The target is a bacterial DUF86 domain-containing protein: MTSPPLNSELIRSRAADIRRELDVLRAYAALPEPEFTGSAEKVRAARYSLIVAVEAAAAICNHLATRHGQVPDSYPGCFEALVTLGVADAALGARLASMARLRNILVHGYARVDDRRLHTILKENLGDLDGFLGVIAAHIQGSGDRSSGGAAP

The starting design is an 80-residue minibinder: QLAEYFKDEEGLEKFKKIVEEKGPGNLWDELIKDSMIDFLEDQIKELEKAKTKKEVEKILKEFYEKYEDDFKDFIEKLLN

Predicted complex (target, then binder):
Amino acid sequence: MTSPPLNSELIRSRAADIRRELDVLRAYAALPEPEFTGSAEKVRAARYSLIVAVEAAAAICNHLATRHGQVPDSYPGCFEALVTLGVADAALGARLASMARLRNILVHGYARVDDRRLHTILKENLGDLDGFLGVIAAHIQGSGDRSSGGAAP
Amino acid sequence: QLAEYFKDEEGLEKFKKIVEEKGPGNLWDELIKDSMIDFLEDQIKELEKAKTKKEVEKILKEFYEKYEDDFKDFIEKLLN
């Protein structure tokens, strides 16, 4: 069984979505905490941007997993599949899965999410999405364009 | 196993203490843990207000469904 060709358009499009949302999230991270937490509008916008970024990342993960016969059935499962495939190490995979669990909490609205702690995550932990983009880029380059007939890495 | 904690208010209080005592592994987990503790506190308050056994059963059923959606996977990773 060989991997089918990568859907490069999907990956590029979703990566662009992630970068766009990261720009928004970083702008909110740069605000003083009272300015962020004191604005329901900014808090809601940041929550939405994080949801969008996680969903775009999960779409890339689901594409890669499906190419290898795996069918993740949850957002955390999509990121765990990257570890199984050898695309991400265990530490990064665990942080991405945790990020996806937070996405579920934000979407479902059953539990409160502390705005100050969310702001701390924006200031300190958005690098996990940069890490995701990095391992995806490395995976794509390492897989090469196998369809191009024998270009070796 | 964890479902045995979800039978009444006393069970949820014990479960909350178990969760409070576990150290999360990363900053995402810190926020998830805080949200879960707040969620448990809210459910305990709802149980304190319940007047009938049928009301208690409804609260716990809805709690378990929401727990299963958002927190079960997190807790299984945390405790294992």
């Amino acid at each position: 069984m060989t991997s089918p060709p990568l859907n490069s358009e999907l990956i590029r499009s979703r990566a662009a979505d992630i970068r766009r949302e990261l720009d928004v999230l970083r702008a909110y991270a740069a605000l003083p905490e009272p300015e962020f937490t004191g604005s329901a509008e900014k808090v809601r916008a940041a929550r939405y941007s994080l949801i969008v970024a996680v969903e775009a990342a999960a779409a890339i993960c689901n594409h890669l997993a499906t190419r290898h016969g795996q069918v993740p059935d949850s957002y955390p499962g999509c990121f765990e599949a990257l570890v199984t495939l050898g695309v991400a190490d265990a530490a990064l995979g665990a942080r991405l899965a945790s990020m996806a669990r937070l996405r579920n909490i934000l979407v479902h609205g059953y539990a409160r999410v502390d705005d100050r702690r969310l702001h701390t995550i924006l200031k300190e932990n958005l690098g996990d999405l940069d890490g995701f983009l990095g391992v995806i880029a490395a995976h794509i380059q390492g897989s090469g364009d196998r369809s191009s007939g024998g270009a070796a890495p | 196993q964890l479902a045995e904690y979800f039978k009444d208010e006393e069970g949820l209080e014990k479960f909350k203490k178990i969760v409070e005592e576990k150290g999360p592994g990363n900053l995402w987990d810190e926020l998830i843990k805080d949200s879960m503790i707040d969620f448990l506190e809210d459910q305990i308050k709802e149980l304190e207000k319940a007047k009938t056994k049928k009301e208690v059963e409804k609260i716990l059923k809805e709690f378990y469904e929401k727990y299963e959606d958002d927190f079960k996977d997190f807790i299984e990773k945390l405790l294992n």

The site spans two target helices, one carrying Arg101 and Leu102, the other Arg117 and Ile121, plus the loop between them, home to Tyr110 and Arg112. The binder meets it mainly with its third and fourth helices. Residues numbered above 80 always belong to the target.

All structures here are models, and their effects on binding are computed rather than measured. Each step is compared with the incumbent, the best design so far.

What does D34S do, given that Asp34 on the binder's third helix forms a salt bridge with Arg117? Computed binding goes up, and this design becomes the incumbent. Ser34 still touches Arg117, while the binder's Leu31 gains contact with Asp114. Removing a negative charge near that target aspartate may be worth more than the bridge.

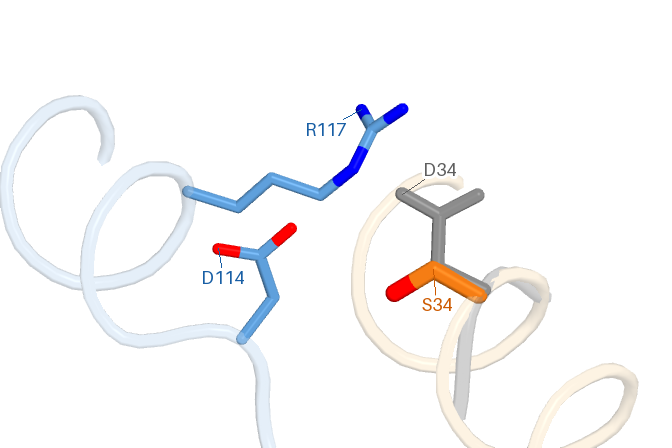
D34S beside Asp114 and Arg117, with the old side chain in gray, the new one in orange and target residues in blue. These views use one predicted model apiece and draw its polar contacts as dashes; some don't hold up in repeat predictions, and the text doesn't count them.

How does S34N fare, putting an amide where serine touches Arg117? Computed binding holds level, so Ser34 stays. Asparagine keeps the contact and, being uncharged too, seems to serve equally well.

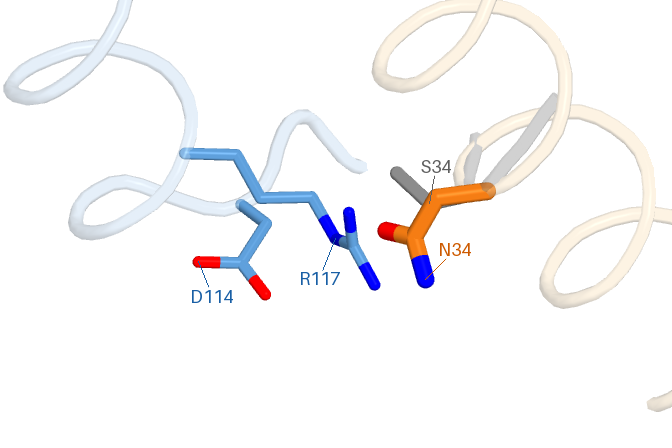
S34N beside the target's Asp114 and Arg117.

What about D29E+F39V+D42N? The binder's Asp29 hydrogen-bonds to Ser98, Phe39 rests against Tyr110 and Ala111, and Asp42 pairs with Arg112. Computed binding goes down sharply. Glu29 and Val39 keep their partners, but Arg112 loses its salt bridges to both position 42 and the binder's Asp38. That is a plausible cause, though no swap is isolated.

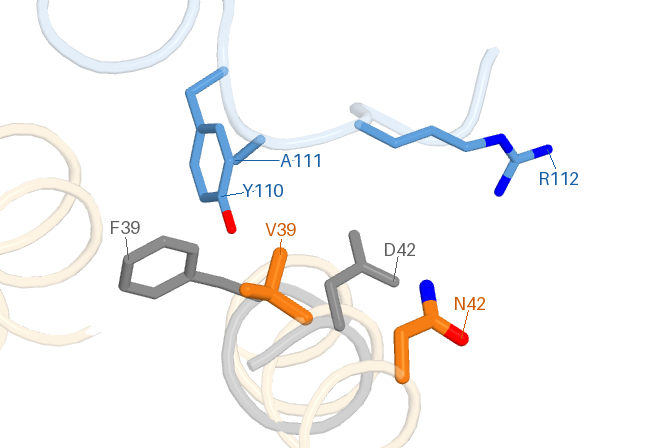
F39V and D42N with the target's Tyr110, Ala111 and Arg112.

Where does I32Y lead, when the binder's Ile32 nestles among Ser98, Arg101, Leu102 and Ile105? It is predicted to diminish binding greatly. Tyr32 reaches only Arg101 and Ile105, and the binder's Asp69 lets go of Tyr110. The ring is probably too bulky for this largely greasy spot.

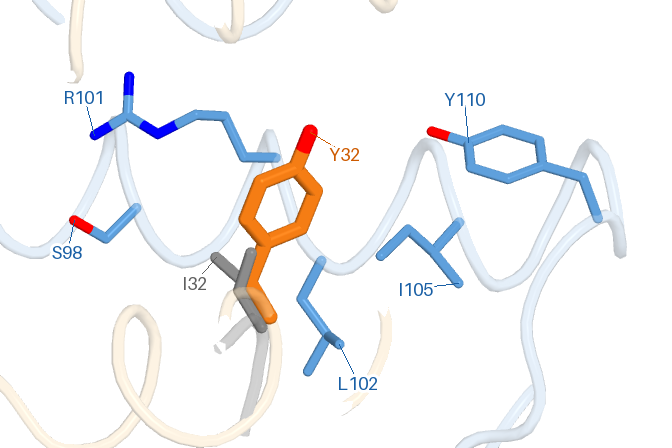
I32Y among the target's Ser98, Arg101, Leu102, Ile105 and Tyr110.

What comes of K49N+D69E+D70S? The binder's Lys49 has no lasting target contact, while on its fourth helix Asp69 hydrogen-bonds to Tyr110, and Asp70 bonds to His108 and touches Ile105 and Tyr110. Computed binding is about unchanged, and the incumbent stands. Asn49 stays clear of the target and Ser70 touches only Ile105, but Glu69 keeps the Tyr110 bond and reaches His108, perhaps covering the gap.

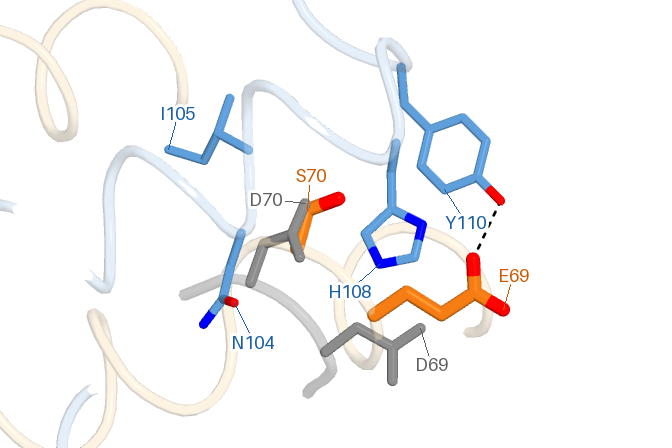
D69E and D70S near the target's Ile105, His108 and Tyr110.

And D70S alone, replacing that partner of His108? Computed binding again stays level, and the swap is not kept. Ser70 retains Ile105, and the binder's Asp69 picks up a backbone hydrogen bond with His108. The aspartate at 70 appears dispensable when a neighbour can take over.

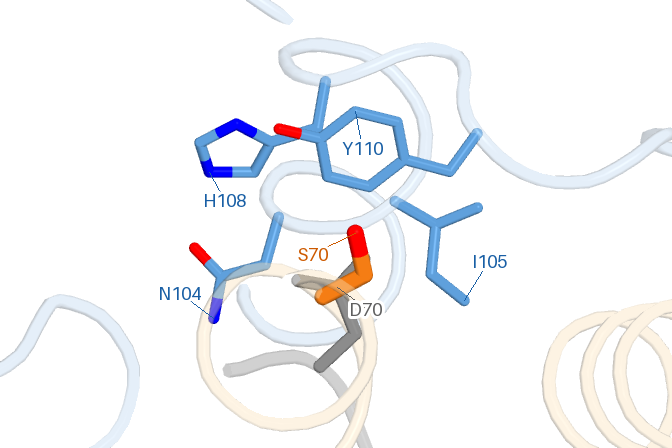
D70S near the target's Ile105, His108 and Tyr110.

What happens with L31T+D38Q+F71K? The binder's Leu31 sits among Leu102, Val113, Asp114, Arg117, Leu118 and Ile121. Its Asp38 pairs with Arg112, and its Phe71 covers Ile105 and Ala111. Computed binding goes far down, with no reliable placement for the binder. Two hydrophobic contacts turn polar and a salt bridge loses its acid, and any of these could be responsible.

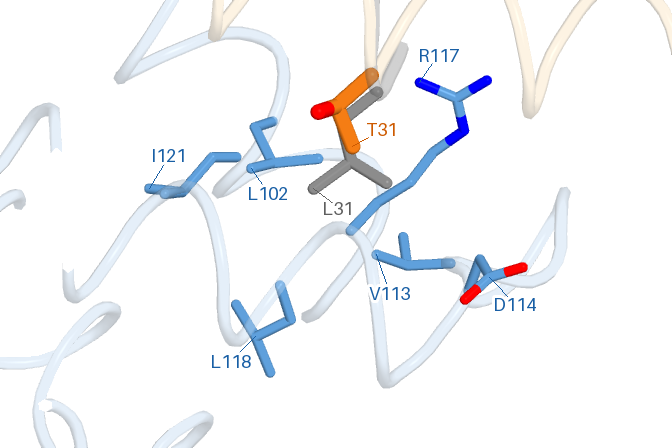
L31T with the target's Leu102, Val113, Leu118 and Ile121.

How about L27F+D70E+K77P? The binder's Leu27 touches Glu124 and Asn125, Asp70 bonds to His108, and Lys77 lies against Arg101 while pairing with the target's Glu80. The trio is predicted to diminish binding severely. Phe27 keeps only Asn125, Glu70 holds His108 but leaves Ile105 and Tyr110, and Pro77 has no lasting contact. Proline may also distort the helix, though the blame cannot be divided.

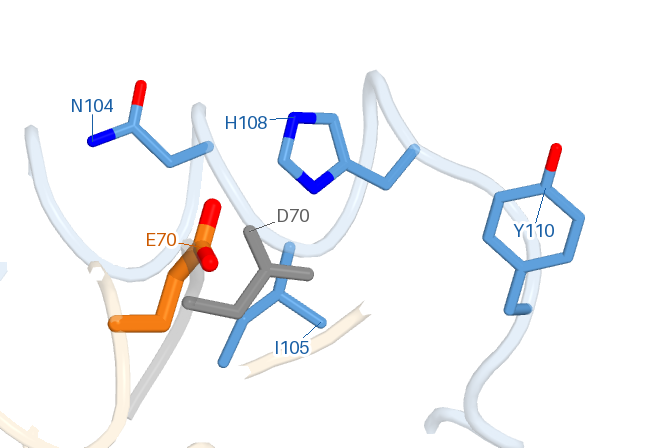
D70E near the target's Asn104, Ile105, His108 and Tyr110.

What does D69E do by itself, lengthening the acid that bonds to Tyr110? Computed binding hardly moves, so Asp69 remains. Glu69 hydrogen-bonds to both His108 and Tyr110, but an extra bond at a likely exposed edge may add little, since water offers the same.

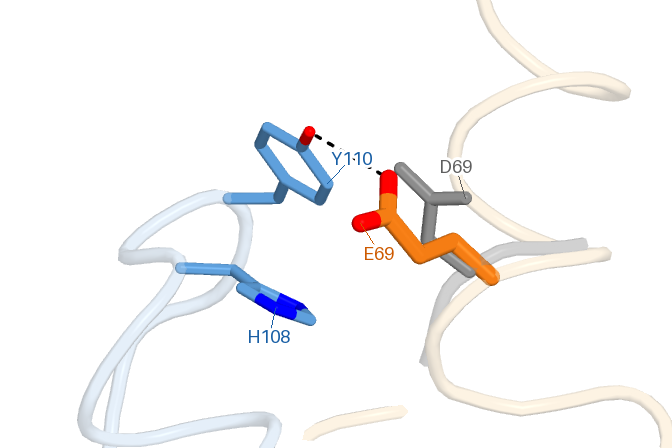
D69E with the target's His108 and Tyr110.

What follows from I32V+F39Y+D73A? The binder's Ile32 lies against Leu102 and its neighbours, Phe39 meets Tyr110 and Ala111, and Asp73 forms a salt bridge with Arg101. Computed binding goes down steeply. Val32 loses Ser98, Tyr39 loses Ala111, and Ala73 only grazes Arg101. The binder's Asp29 now pairs with that arginine, apparently without making up for the combined losses.

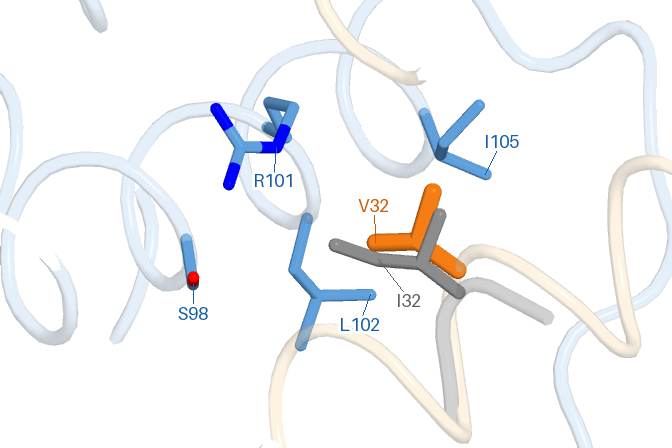
I32V among the target's Ser98, Arg101, Leu102 and Ile105.

How does the interface respond to W28Y+D29G+F74Y? The binder's Trp28 lies among the target's Leu50, Arg95, Ser98, Met99, Leu102, Ile121 and Asn125, and hydrogen-bonds to Asp128. Its Asp29 bonds to Ser98, and its Phe74 leans on Arg101. Computed binding is much the same, and nothing is carried forward. Tyr28 gives up Leu50 and Leu102 but bonds to both Asp128 and the Asn125 backbone. Gly29 loses its contact and Tyr74 just brushes Arg101, so gains and losses may cancel.

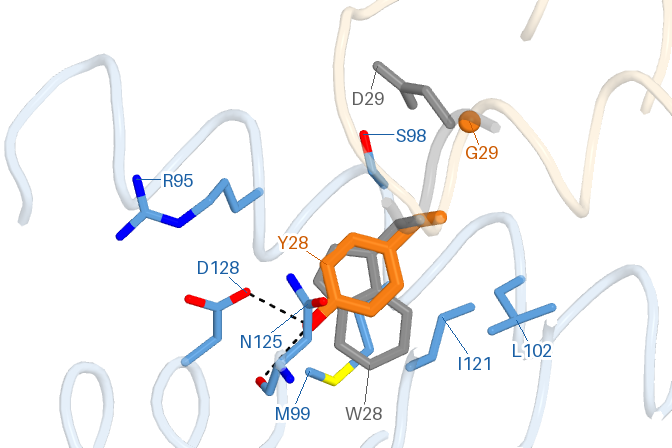
W28Y and D29G near the target's Ser98, Met99, Ile121, Asn125 and Asp128.

What is the effect of N26Q, in the binder loop where Asn26 touches Arg95? Computed binding goes down heavily, and the model cannot settle on a bound arrangement. The contacts do not explain so large an effect. Asparagine may help shape the turn into the third helix.

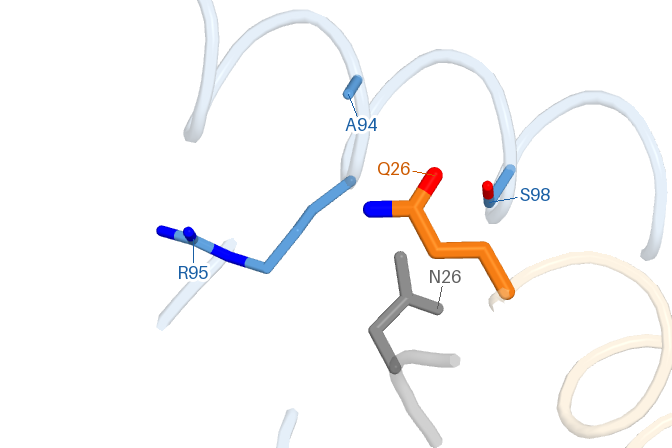
N26Q, laid onto the earlier design's pose, near the target's Ala94, Arg95 and Ser98.

What about N26L+L31D+D38Y, changing the binder residues that meet Arg95, the patch around Leu118, and Arg112, respectively? The set is predicted to diminish binding greatly, and no trustworthy complex emerges. Burying an aspartate among hydrophobic residues is usually costly, but the other swaps are suspects too, especially as position 26 is sensitive on its own.

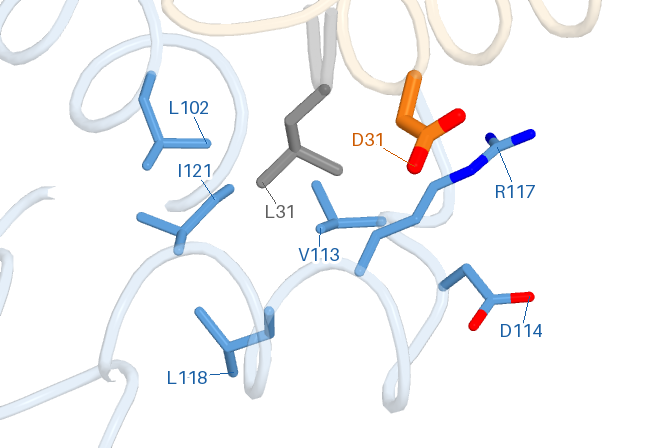
L31D with the target's Leu102, Val113, Leu118 and Ile121.

Where does W28A+D42N+D73N take the design? The binder's Trp28 fills the pocket by Met99 and Ile121, while Asp42 and Asp73 pair with Arg112 and Arg101. Computed binding goes far down, and the binder's position is uncertain. Alanine would leave that pocket mostly empty, and neither amide can form a salt bridge, so the damage may be shared.

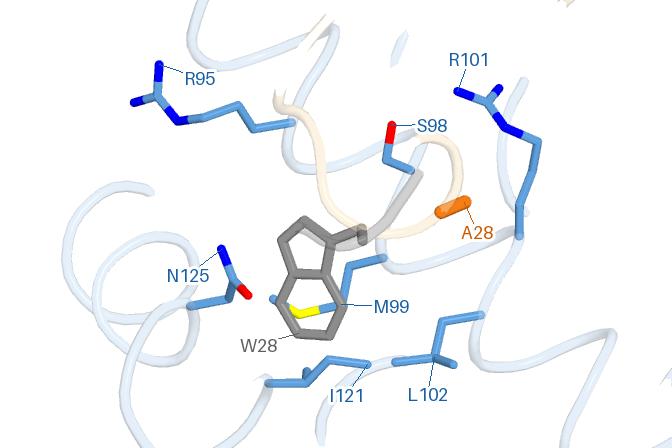
W28A with the target's Arg95, Met99, Leu102, Ile121 and Asn125.

How does F74M play out, where the binder's Phe74 leans on Arg101? Computed binding goes down. Met74 leaves the arginine and only skims Tyr110, while the binder's Tyr67 gains contacts with His108 and Tyr110. A flat ring probably suits Arg101 better than a flexible chain, although Tyr74 made little contact in an earlier, level step.

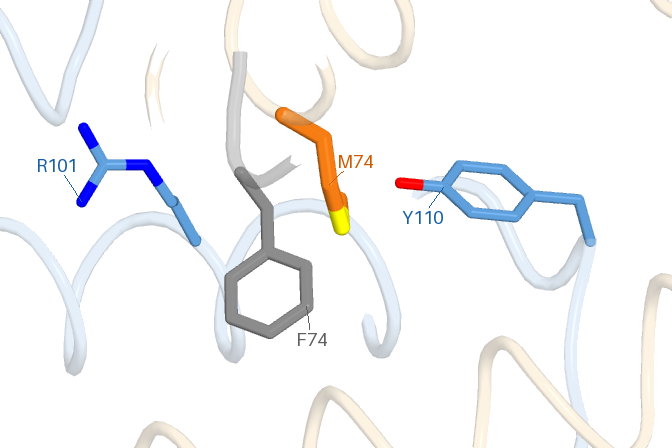
F74M with the target's Arg101 and Tyr110.

And D73L, at the binder aspartate that pairs with Arg101 but also sits near the target's like-charged Glu80? It is predicted to diminish binding sharply. Leu73 touches the target's Ser74 instead, and the binder's Asp69 and Asp70 lose Tyr110 and Ile105, respectively. The salt bridge likely holds the fourth helix in place, outweighing any repulsion.

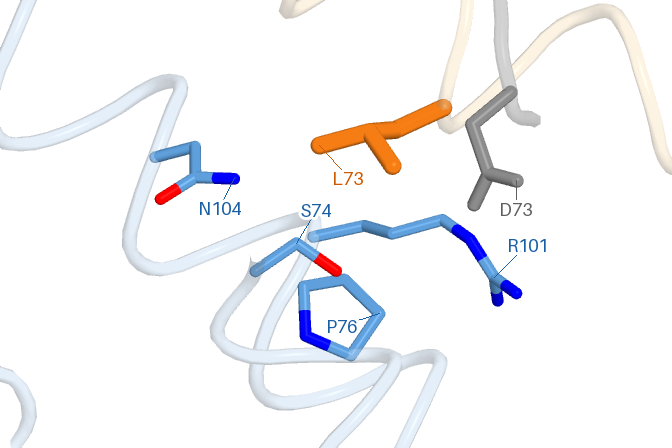
D73L near the target's Ser74, Pro76, Arg101 and Asn104.

What does D70N make of the binder's contacts with Ile105, His108 and Tyr110? Computed binding goes down. Asn70 touches only His108, with no hydrogen bond, and the binder's Phe39 comes away from the target loop. Since serine is tolerated here, lost charge is an unlikely explanation. Losing Ile105, which serine keeps, may matter more.

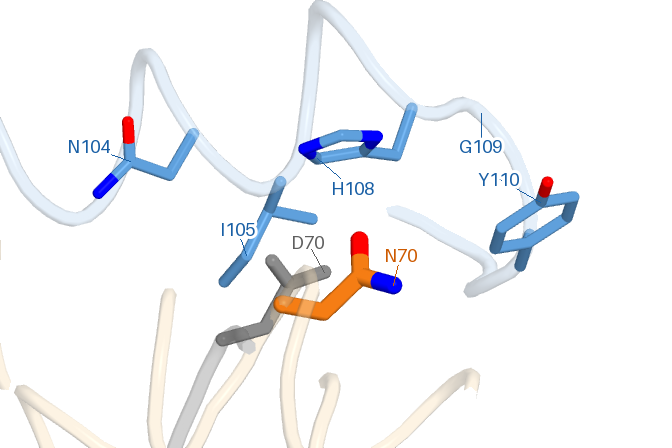
D70N near the target's Ile105, His108 and Tyr110.

What happens when S34A removes the hydroxyl from the serine touching Arg117? Computed binding stays put, as does the incumbent. Ala34 keeps the contact. With serine, asparagine and alanine all comparable, the earlier gain seems to come from removing aspartate.

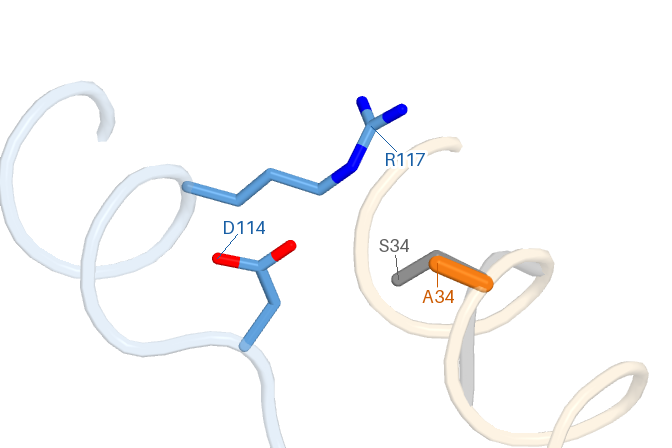
S34A beside the target's Asp114 and Arg117.

What comes of W28Y+K66Q+D70S? The binder's Trp28 occupies the Met99 pocket, Lys66 touches Tyr110, and Asp70 bonds to His108. The combination is predicted to boost binding and becomes the incumbent. Tyr28 bonds to Asp128 and the Asn125 backbone, Gln66 keeps Tyr110, and Ser70 keeps Ile105 while Asp69 takes over His108. No single swap earns the credit: D70S was neutral alone, W28Y was part of a neutral set, and K66Q is untested separately.

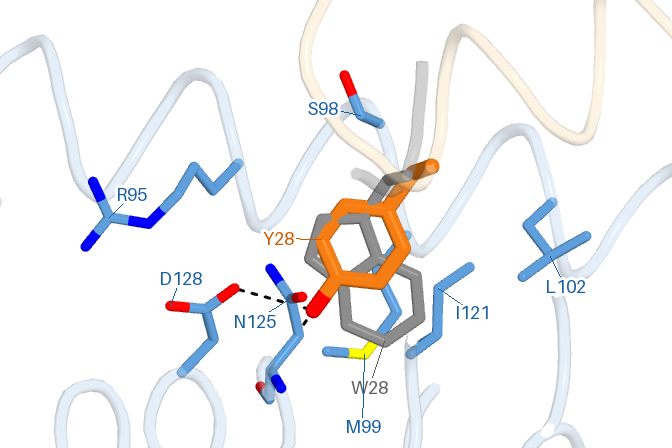
W28Y among the target's Arg95, Ser98, Met99, Ile121, Asn125 and Asp128.

The best design overall carries W28Y+D34S+K66Q+D70S. Its computed binding is far above the starting design's, and its interface is modelled with confidence.

Its sequence is: QLAEYFKDEEGLEKFKKIVEEKGPGNLYDELIKSSMIDFLEDQIKELEKAKTKKEVEKILKEFYEQYEDSFKDFIEKLLN

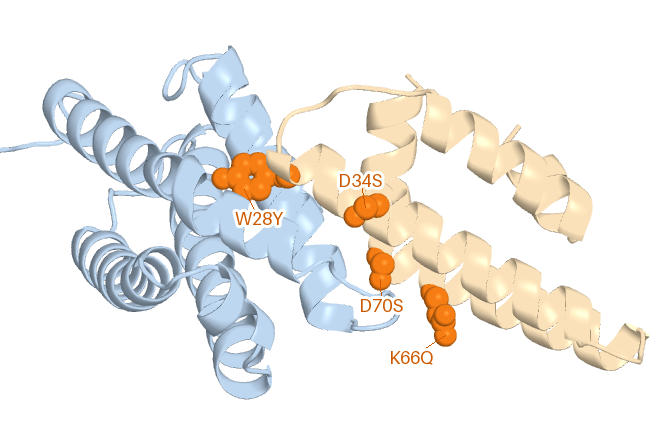
The final complex, with the target in pale blue, the binder in pale orange and side chains that differ from the start as orange spheres.

So what does this target want? The predictions favor a hydrophobic core on the binder's third helix: tyrosine or tryptophan at 28, able to bond to Asp128, leucine at 31 against Leu102, Leu118 and Ile121, and isoleucine at 32. Around it, they favor acids facing the target's arginines, with Asp73 at Arg101 and Asp38 and Asp42 at Arg112, along with Asn26 in the loop and phenylalanine at 74 and probably 71. The case for 31, 38, 42 and 71 rests on contacts and combined swaps, so it is less certain.

Position 34 does best with a small or modest uncharged side chain, even with Arg117 next door. Position 69 accepts either acid, and 70 accepts serine or aspartate. The predictions argue against aspartate at 34, a bulky ring at 32, glutamine at 26, asparagine at 70, leucine at 73 and methionine at 74. More tentatively, they warn against emptying the pocket at 28 or putting polar side chains at 31 and 71.